The surface that this binder covers on a PrtN family pyocin activator from Pseudomonas is formed by several helices and their adjoining loops. Aromatic and aliphatic side chains make up a hydrophobic patch, accompanied by a histidine and several charged and amide groups.

Target sequence: MSETLDQLRQEWPTAHPTLAAVRERYFSHLGSDRALIRRINSGTIPLKFHRTGGTRQGTAFVYLRDLAEYLDSIQKQAA

The starting minibinder has 66 residues and two helices: MSREAVDAIRDLFGPIRFLVEREARRQLRNASREERRAGMRIADRVLDQFEIDLDRALEEALEEDQ

A model of the two together, with the target as the first chain:
Amino acid sequence: MSETLDQLRQEWPTAHPTLAAVRERYFSHLGSDRALIRRINSGTIPLKFHRTGGTRQGTAFVYLRDLAEYLDSIQKQAA
Amino acid sequence: MSREAVDAIRDLFGPIRFLVEREARRQLRNASREERRAGMRIADRVLDQFEIDLDRALEEALEEDQ
Repeated sequence: MSETLDQLRQEWPTAHPTLAAVRERYFSHLGSDRALIRRINSGTIPLKFHRTGGTRQGTAFVYLRDLAEYLDSIQKQAA
Repeated sequence: MSREAVDAIRDLFGPIRFLVEREARRQLRNASREERRAGMRIADRVLDQFEIDLDRALEEALEEDQ
């Protein structure tokens, strides 16, 4: 049982918050979703995201499981 | 310092803040409700000041390359 995933499930009302909401919570220094997406695509933020409907105009979202995995990866580097 | 290096450091603050708050909460789980609230307020205040100091230091590091 992942402590991080359990904590995220308590914090978020859905299993897949929008990328915008994730940005506001964890990357609030970034002024746009595009800035966060650039970092994800370049690999500097190894966070997986998806779009509704699989289209370029779909809303970007993140599964809490993948967010928890990313946050845990930061902790392992610090250990 | 390059813009890329500054960005990489800055991007870590949010995740690190989450982990610090989680650890503080874990360390305080046996404290009274009032002590937990006070401890978390202190941790958040320190993290807020750290963010200000971090942004200032990173801006100065960028300016040194000019």

Its first helix supplies the contacts. Binder Pro15, Phe18 and Leu19 lie on the hydrophobic patch, while binder Asp7, Arg10 and Asp11 meet the target's His29 and Arg39. Each design below makes swaps in the reference, the best binder so far, which is initially the starting sequence. All structures and effects on binding are computed, not measured, and may be mistaken.

Arg22→Ala + Phe50→Ala shortens two large side chains. Binder Arg22 lies against target Glu3 and Gln7, hydrogen-bonds to Thr4 and Gln75, and forms a salt bridge with Asp72; binder Phe50 has no lasting target contact. Predicted affinity rises sharply, and this design becomes the reference. Ala22 touches only target Gln7, while binder Leu12 now meets target Ile74. Removing the arginine may let the helix settle better, although the two swaps' contributions cannot be separated.

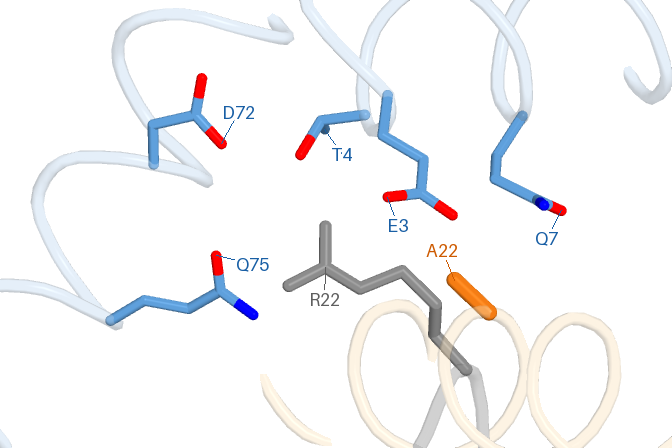
Arg22→Ala, with the old side chain gray, the new one orange, and target Glu3, Thr4, Gln7, Asp72 and Gln75 blue. Here and below, any dashes link polar atoms that lie close in one sampled model; a bond that most other predictions lack is treated as absent in the text.

Arg10→Lys + Arg25→Met replaces one binder arginine that rests on target His29 and another that hydrogen-bonds to target Gln7. Predicted binding is much weaker. Lys10 still reaches the histidine, and Met25 touches the glutamine without the hydrogen bond. The cost could come from that lost bond, from lysine lacking arginine's flat guanidinium group, or both.

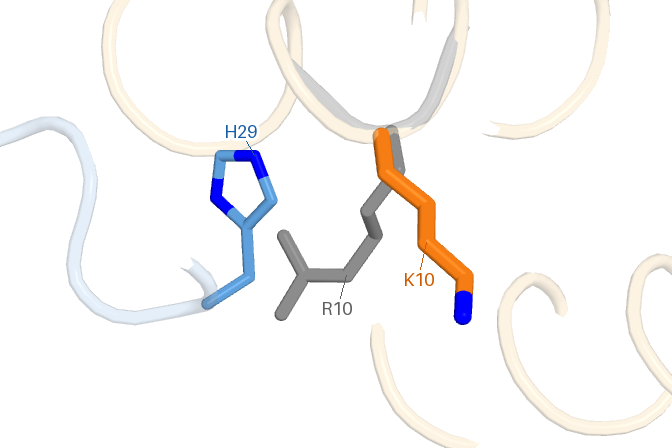
Arg10→Lys beside target His29.

In Ile16→Phe + Leu19→Met, the original isoleucine grazes target Ile74, and the leucine sits against target Ile74 and Gln75. The modelled interface deteriorates markedly. Phe16 finds no regular partner, while Met19 keeps the leucine's neighbours. A branched leucine may fit better than flexible methionine, but the contacts do little to explain so large a loss.

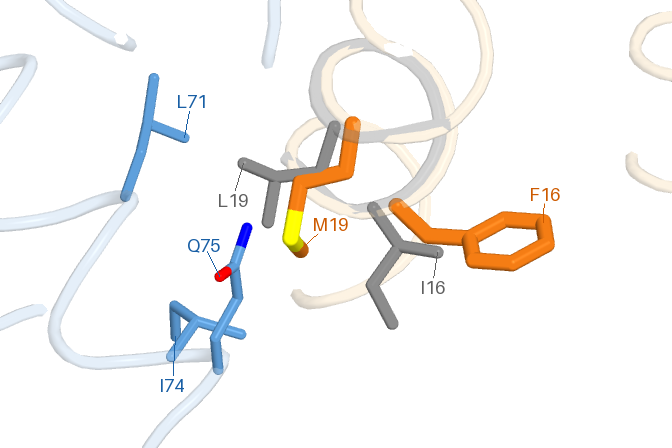
Ile16→Phe + Leu19→Met with target Leu71, Ile74 and Gln75.

Asp11→Gly acts on a residue that hydrogen-bonds to target His29, pairs with the charge of target Arg39, and rests against that arginine and Ile45. Predicted affinity falls steeply. The binder can no longer be placed on the target with confidence. The aspartate probably anchors this end of the interface, and glycine may also loosen the helix.

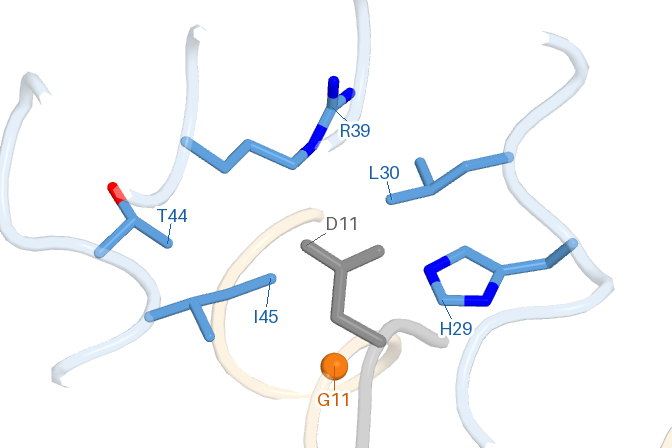
Asp11→Gly among target His29, Leu30, Arg39, Thr44 and Ile45.

Arg10→Val + Phe18→Leu + Glu51→Gln alters the arginine on target His29, the ring lying among target Gln7, Leu8, Tyr26 and Leu71, and a glutamate with no steady partner. The combination is expected to reduce affinity greatly. No reliable binding arrangement emerges, so the new contacts are unknown. Leucine may underfill the ring's site, though any of the three swaps could contribute.

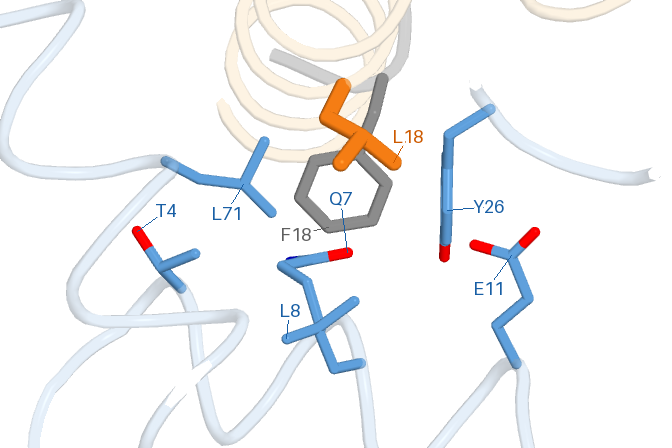
Phe18→Leu, overlaid on the reference pose, with target Thr4, Gln7, Leu8, Glu11, Tyr26 and Leu71.

Glu21→Ala + Glu51→Asn removes two binder charges, of which only Glu21 has a partner, forming a salt bridge with the target's Arg25. Predicted binding is weaker. Ala21 makes no lasting contact, although binder Phe18 now touches target Glu11 and the binder's own Arg25 pairs with that glutamate. These gains apparently fail to offset the lost bridge, the change at position 51, or both.

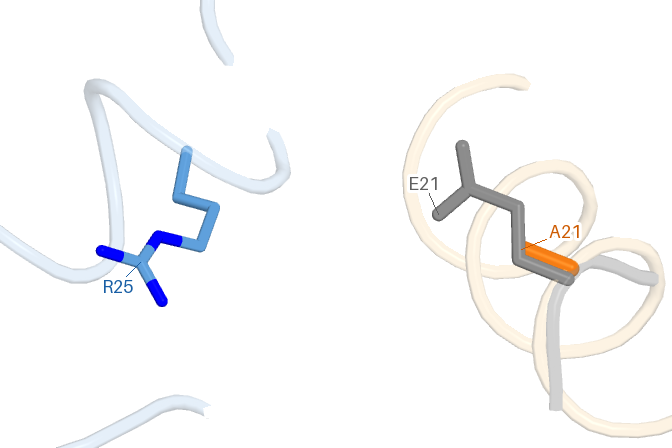
Glu21→Ala opposite target Arg25.

Leu12→Glu puts a carboxylate where the binder's leucine leans on target Ile74. A large fall in predicted affinity follows. Glu12 only brushes target Gln77, and binder Arg25 comes close to the like-charged target Arg25. Loss of hydrophobic contact is the likely cause, perhaps compounded by that repulsion.

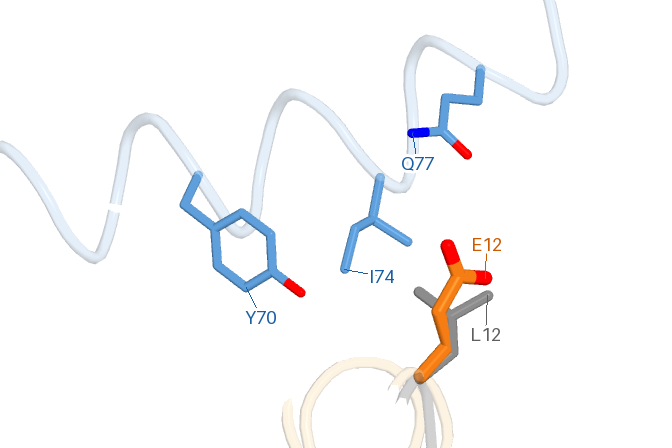
Leu12→Glu near target Tyr70, Ile74 and Gln77.

Asp7→Ser + Glu51→Asn changes an aspartate that forms a salt bridge with target Arg39, along with the glutamate outside the interface. The modelled interface deteriorates. Ser7 hydrogen-bonds to the same arginine, and binder Pro15 loses contact with target Leu71. A neutral hydroxyl is plausibly a poorer partner for arginine than a carboxylate, but the swap at position 51 may share the blame.

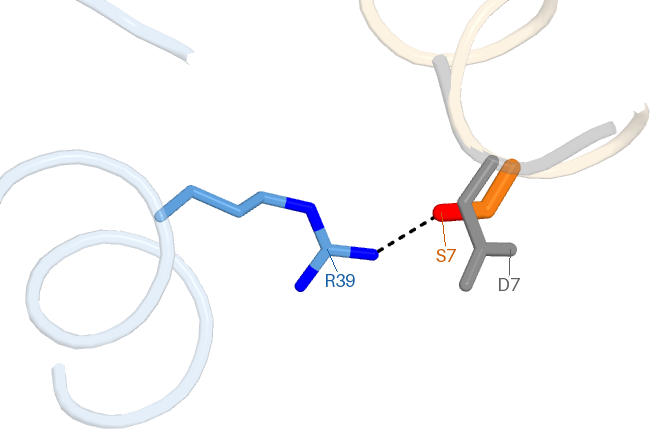
Asp7→Ser beside target Arg39.

Phe18→Trp enlarges the ring that lies among target Gln7, Leu8, Tyr26 and Leu71. Predicted binding is stronger, and Trp18 joins Ala22 and Ala50 in the reference. The indole keeps those neighbours, reaches target Thr4 and hydrogen-bonds to target Glu11. Binder Leu19 takes over from Pro15 against target Leu71, and binder Ala22 eases away from target Gln7. Tryptophan seems to suit this partly polar site because it offers both a broader hydrophobic face and an NH donor, which phenylalanine lacks.

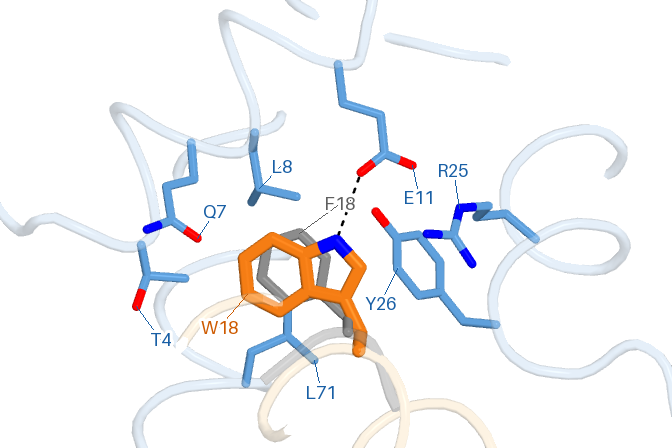
Phe18→Trp with target Thr4, Gln7, Leu8, Glu11, Arg25, Tyr26 and Leu71.

Ala5→Gln + Ile42→Gln + Glu63→Ala involves three binder residues without sustained target contact. Predicted affinity rises, and all three swaps pass into the reference. The new side chains do not engage the target either, so the contacts leave the gain unexplained. An effect on the binder's own fold or charge is possible.

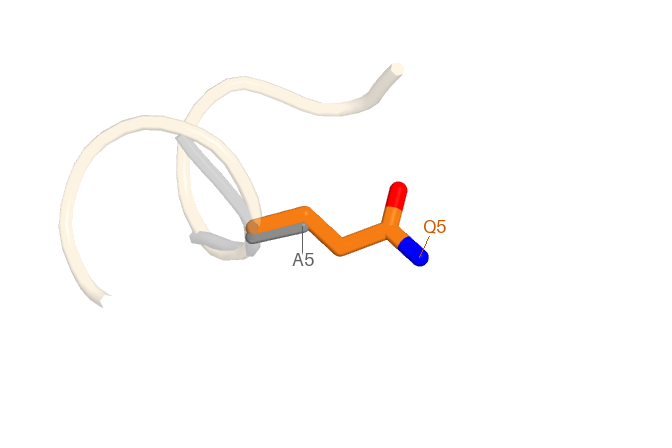
Ala5→Gln, with no target residue near enough to draw.

Val6→Ala + Ala38→Arg + Glu51→Trp also starts from positions with no regular partner on the target. This design is expected to reduce affinity. Trp51 reaches target His29, while the other two remain unengaged. An added contact need not be a favourable one, and this ring might disturb a histidine already met by binder Arg10 and Asp11.

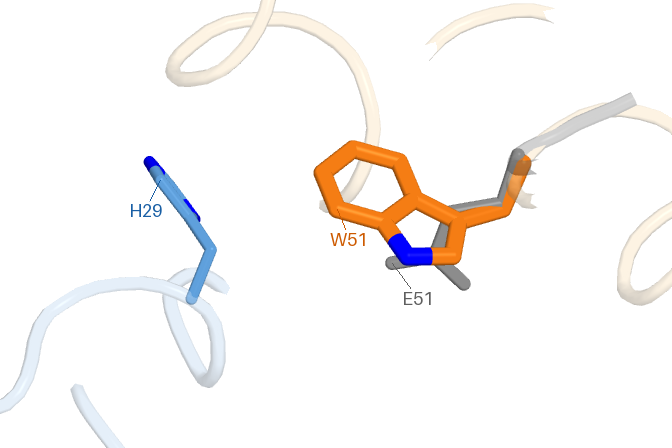
Glu51→Trp with target His29.

Asp7→Glu + Arg10→Leu + Ala22→Met changes, respectively, a salt bridge to target Arg39, a contact with target His29 and a glancing approach to target Gln7. Predicted binding becomes far weaker. Leu10 and Met22 lie against the histidine and glutamine, but Glu7 loses the bridge, and binder Glu21 parts from target Arg25. Both lost ion pairs probably matter, and keeping the charge at position 7 does not by itself secure its pairing in this design.

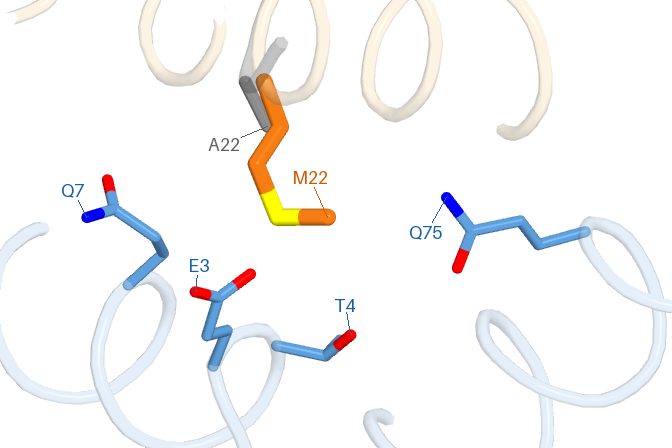
Ala22→Met near target Glu3, Thr4, Gln7 and Gln75.

Asn30→Gly + Glu35→Ala + Glu51→Trp alters the binder's loop and second helix at residues that make no persistent target contact. Predicted affinity falls. The replacements make none either, and binder Arg10 loses its hold on target His29, which suggests an indirect effect on the first helix.

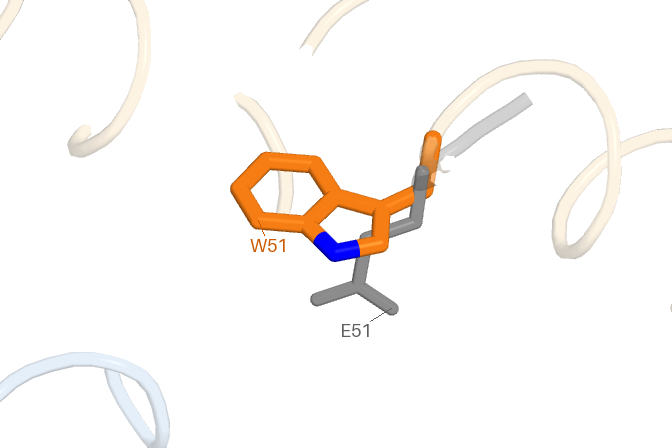
Glu51→Trp, with no target residue within drawing range.

Arg10→Ser changes only the binder side chain that lies against target His29. The modelled interface deteriorates. Serine scarcely reaches the ring, so arginine's length and flat tip probably provide useful contact. Lysine and leucine do reach it, but their designs carry other swaps and cannot show whether reach alone suffices.

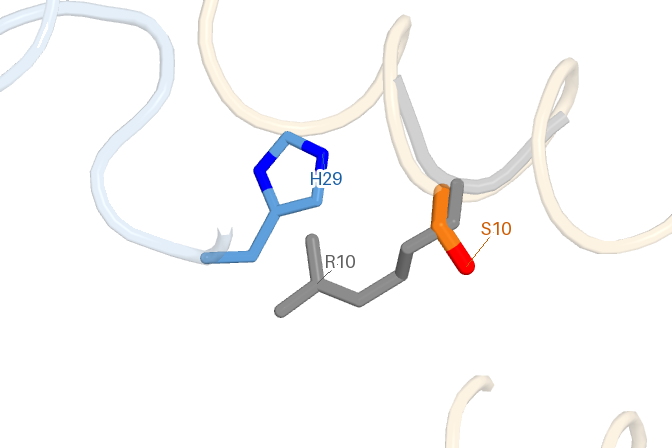
Arg10→Ser beside target His29.

Arg33→Pro + Ala38→Arg + Glu59→Asp affects second-helix residues that are not in steady contact with the target. Predicted affinity is essentially unchanged, and the reference stands. The new residues also stay out of the interface. Proline may be tolerated because it falls near the start of the helix, where it is least disruptive.

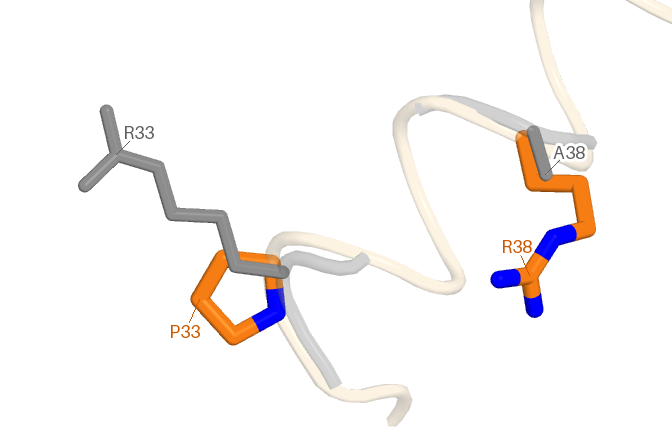
Arg33→Pro + Ala38→Arg, with no target residue close enough to show.

In Gly39→Ala + Glu51→Trp, neither original binder residue has a regular target partner. Predicted binding is weaker. Neither replacement gains one, and binder Arg10 again separates from target His29. Trp51 is common to both designs that show this indirect loss, which casts suspicion on it, although it is never tested alone.

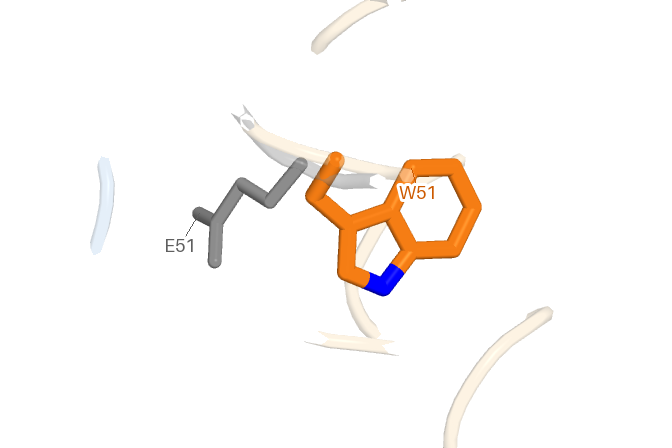
Glu51→Trp, without any target residue near enough to appear.

Glu34→Arg reverses a charge on the second helix, at a position without lasting target contact. Predicted binding stays about the same, and the swap is not kept. The arginine finds no partner either, so the sign of this charge seems to matter little.

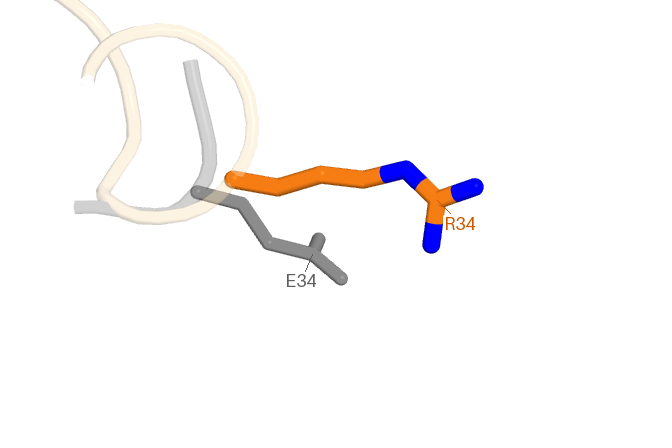
Glu34→Arg, with no target residue in drawing range.

The best design overall carries Ala5→Gln + Phe18→Trp + Arg22→Ala + Ile42→Gln + Phe50→Ala + Glu63→Ala. Its predicted binding is much stronger than that of the starting binder, and its interface is modelled with confidence.

Its sequence is: MSREQVDAIRDLFGPIRWLVEAEARRQLRNASREERRAGMRQADRVLDQAEIDLDRALEEALAEDQ

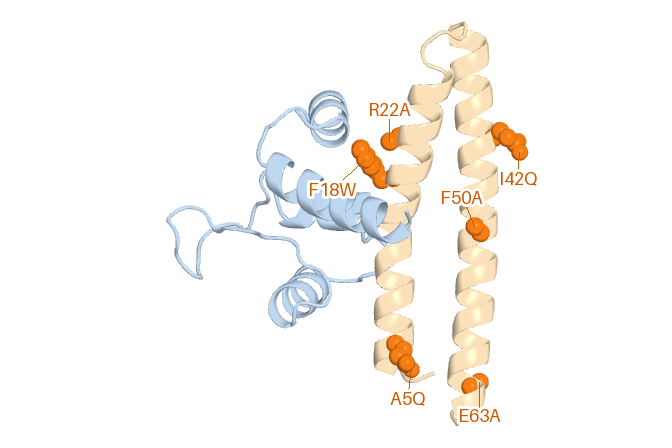
The whole final complex, with the target pale blue, the binder pale orange, and side chains that differ from the start as orange spheres.

For this target, the predictions favour a single helical face that combines hydrophobic contact with well-placed charges. Binder position 18 does best with tryptophan, which covers target Leu8, Tyr26 and Leu71 while donating a hydrogen bond to target Glu11. Nonpolar binder residues Leu12, Pro15 and Leu19 gather around target Ile74, with the proline also meeting target Phe27 and Tyr70. At the polar end, the preferred arrangement has binder Asp11 and Asp7 paired with target Arg39, and binder Arg10 lying on target His29; single swaps support Asp11 and Arg10 most directly. Farther along, binder Glu21 pairs with target Arg25, and binder Arg26 hydrogen-bonds to target Gln7. Alanines at binder positions 22 and 50 are favoured as a pair.

The predictions disfavour glycine at binder position 11, a carboxylate at 12 and a short side chain such as serine at 10. Evidence from combined swaps also argues against shrinking the ring at 18, replacing Ile16 and Leu19 together, or giving up the binder's Asp7, Glu21 or Arg25. Parts of the second helix tolerate change, but binder Glu51 is best retained: it makes no steady target contact, yet every design that replaces it, always alongside other swaps, has weaker predicted binding.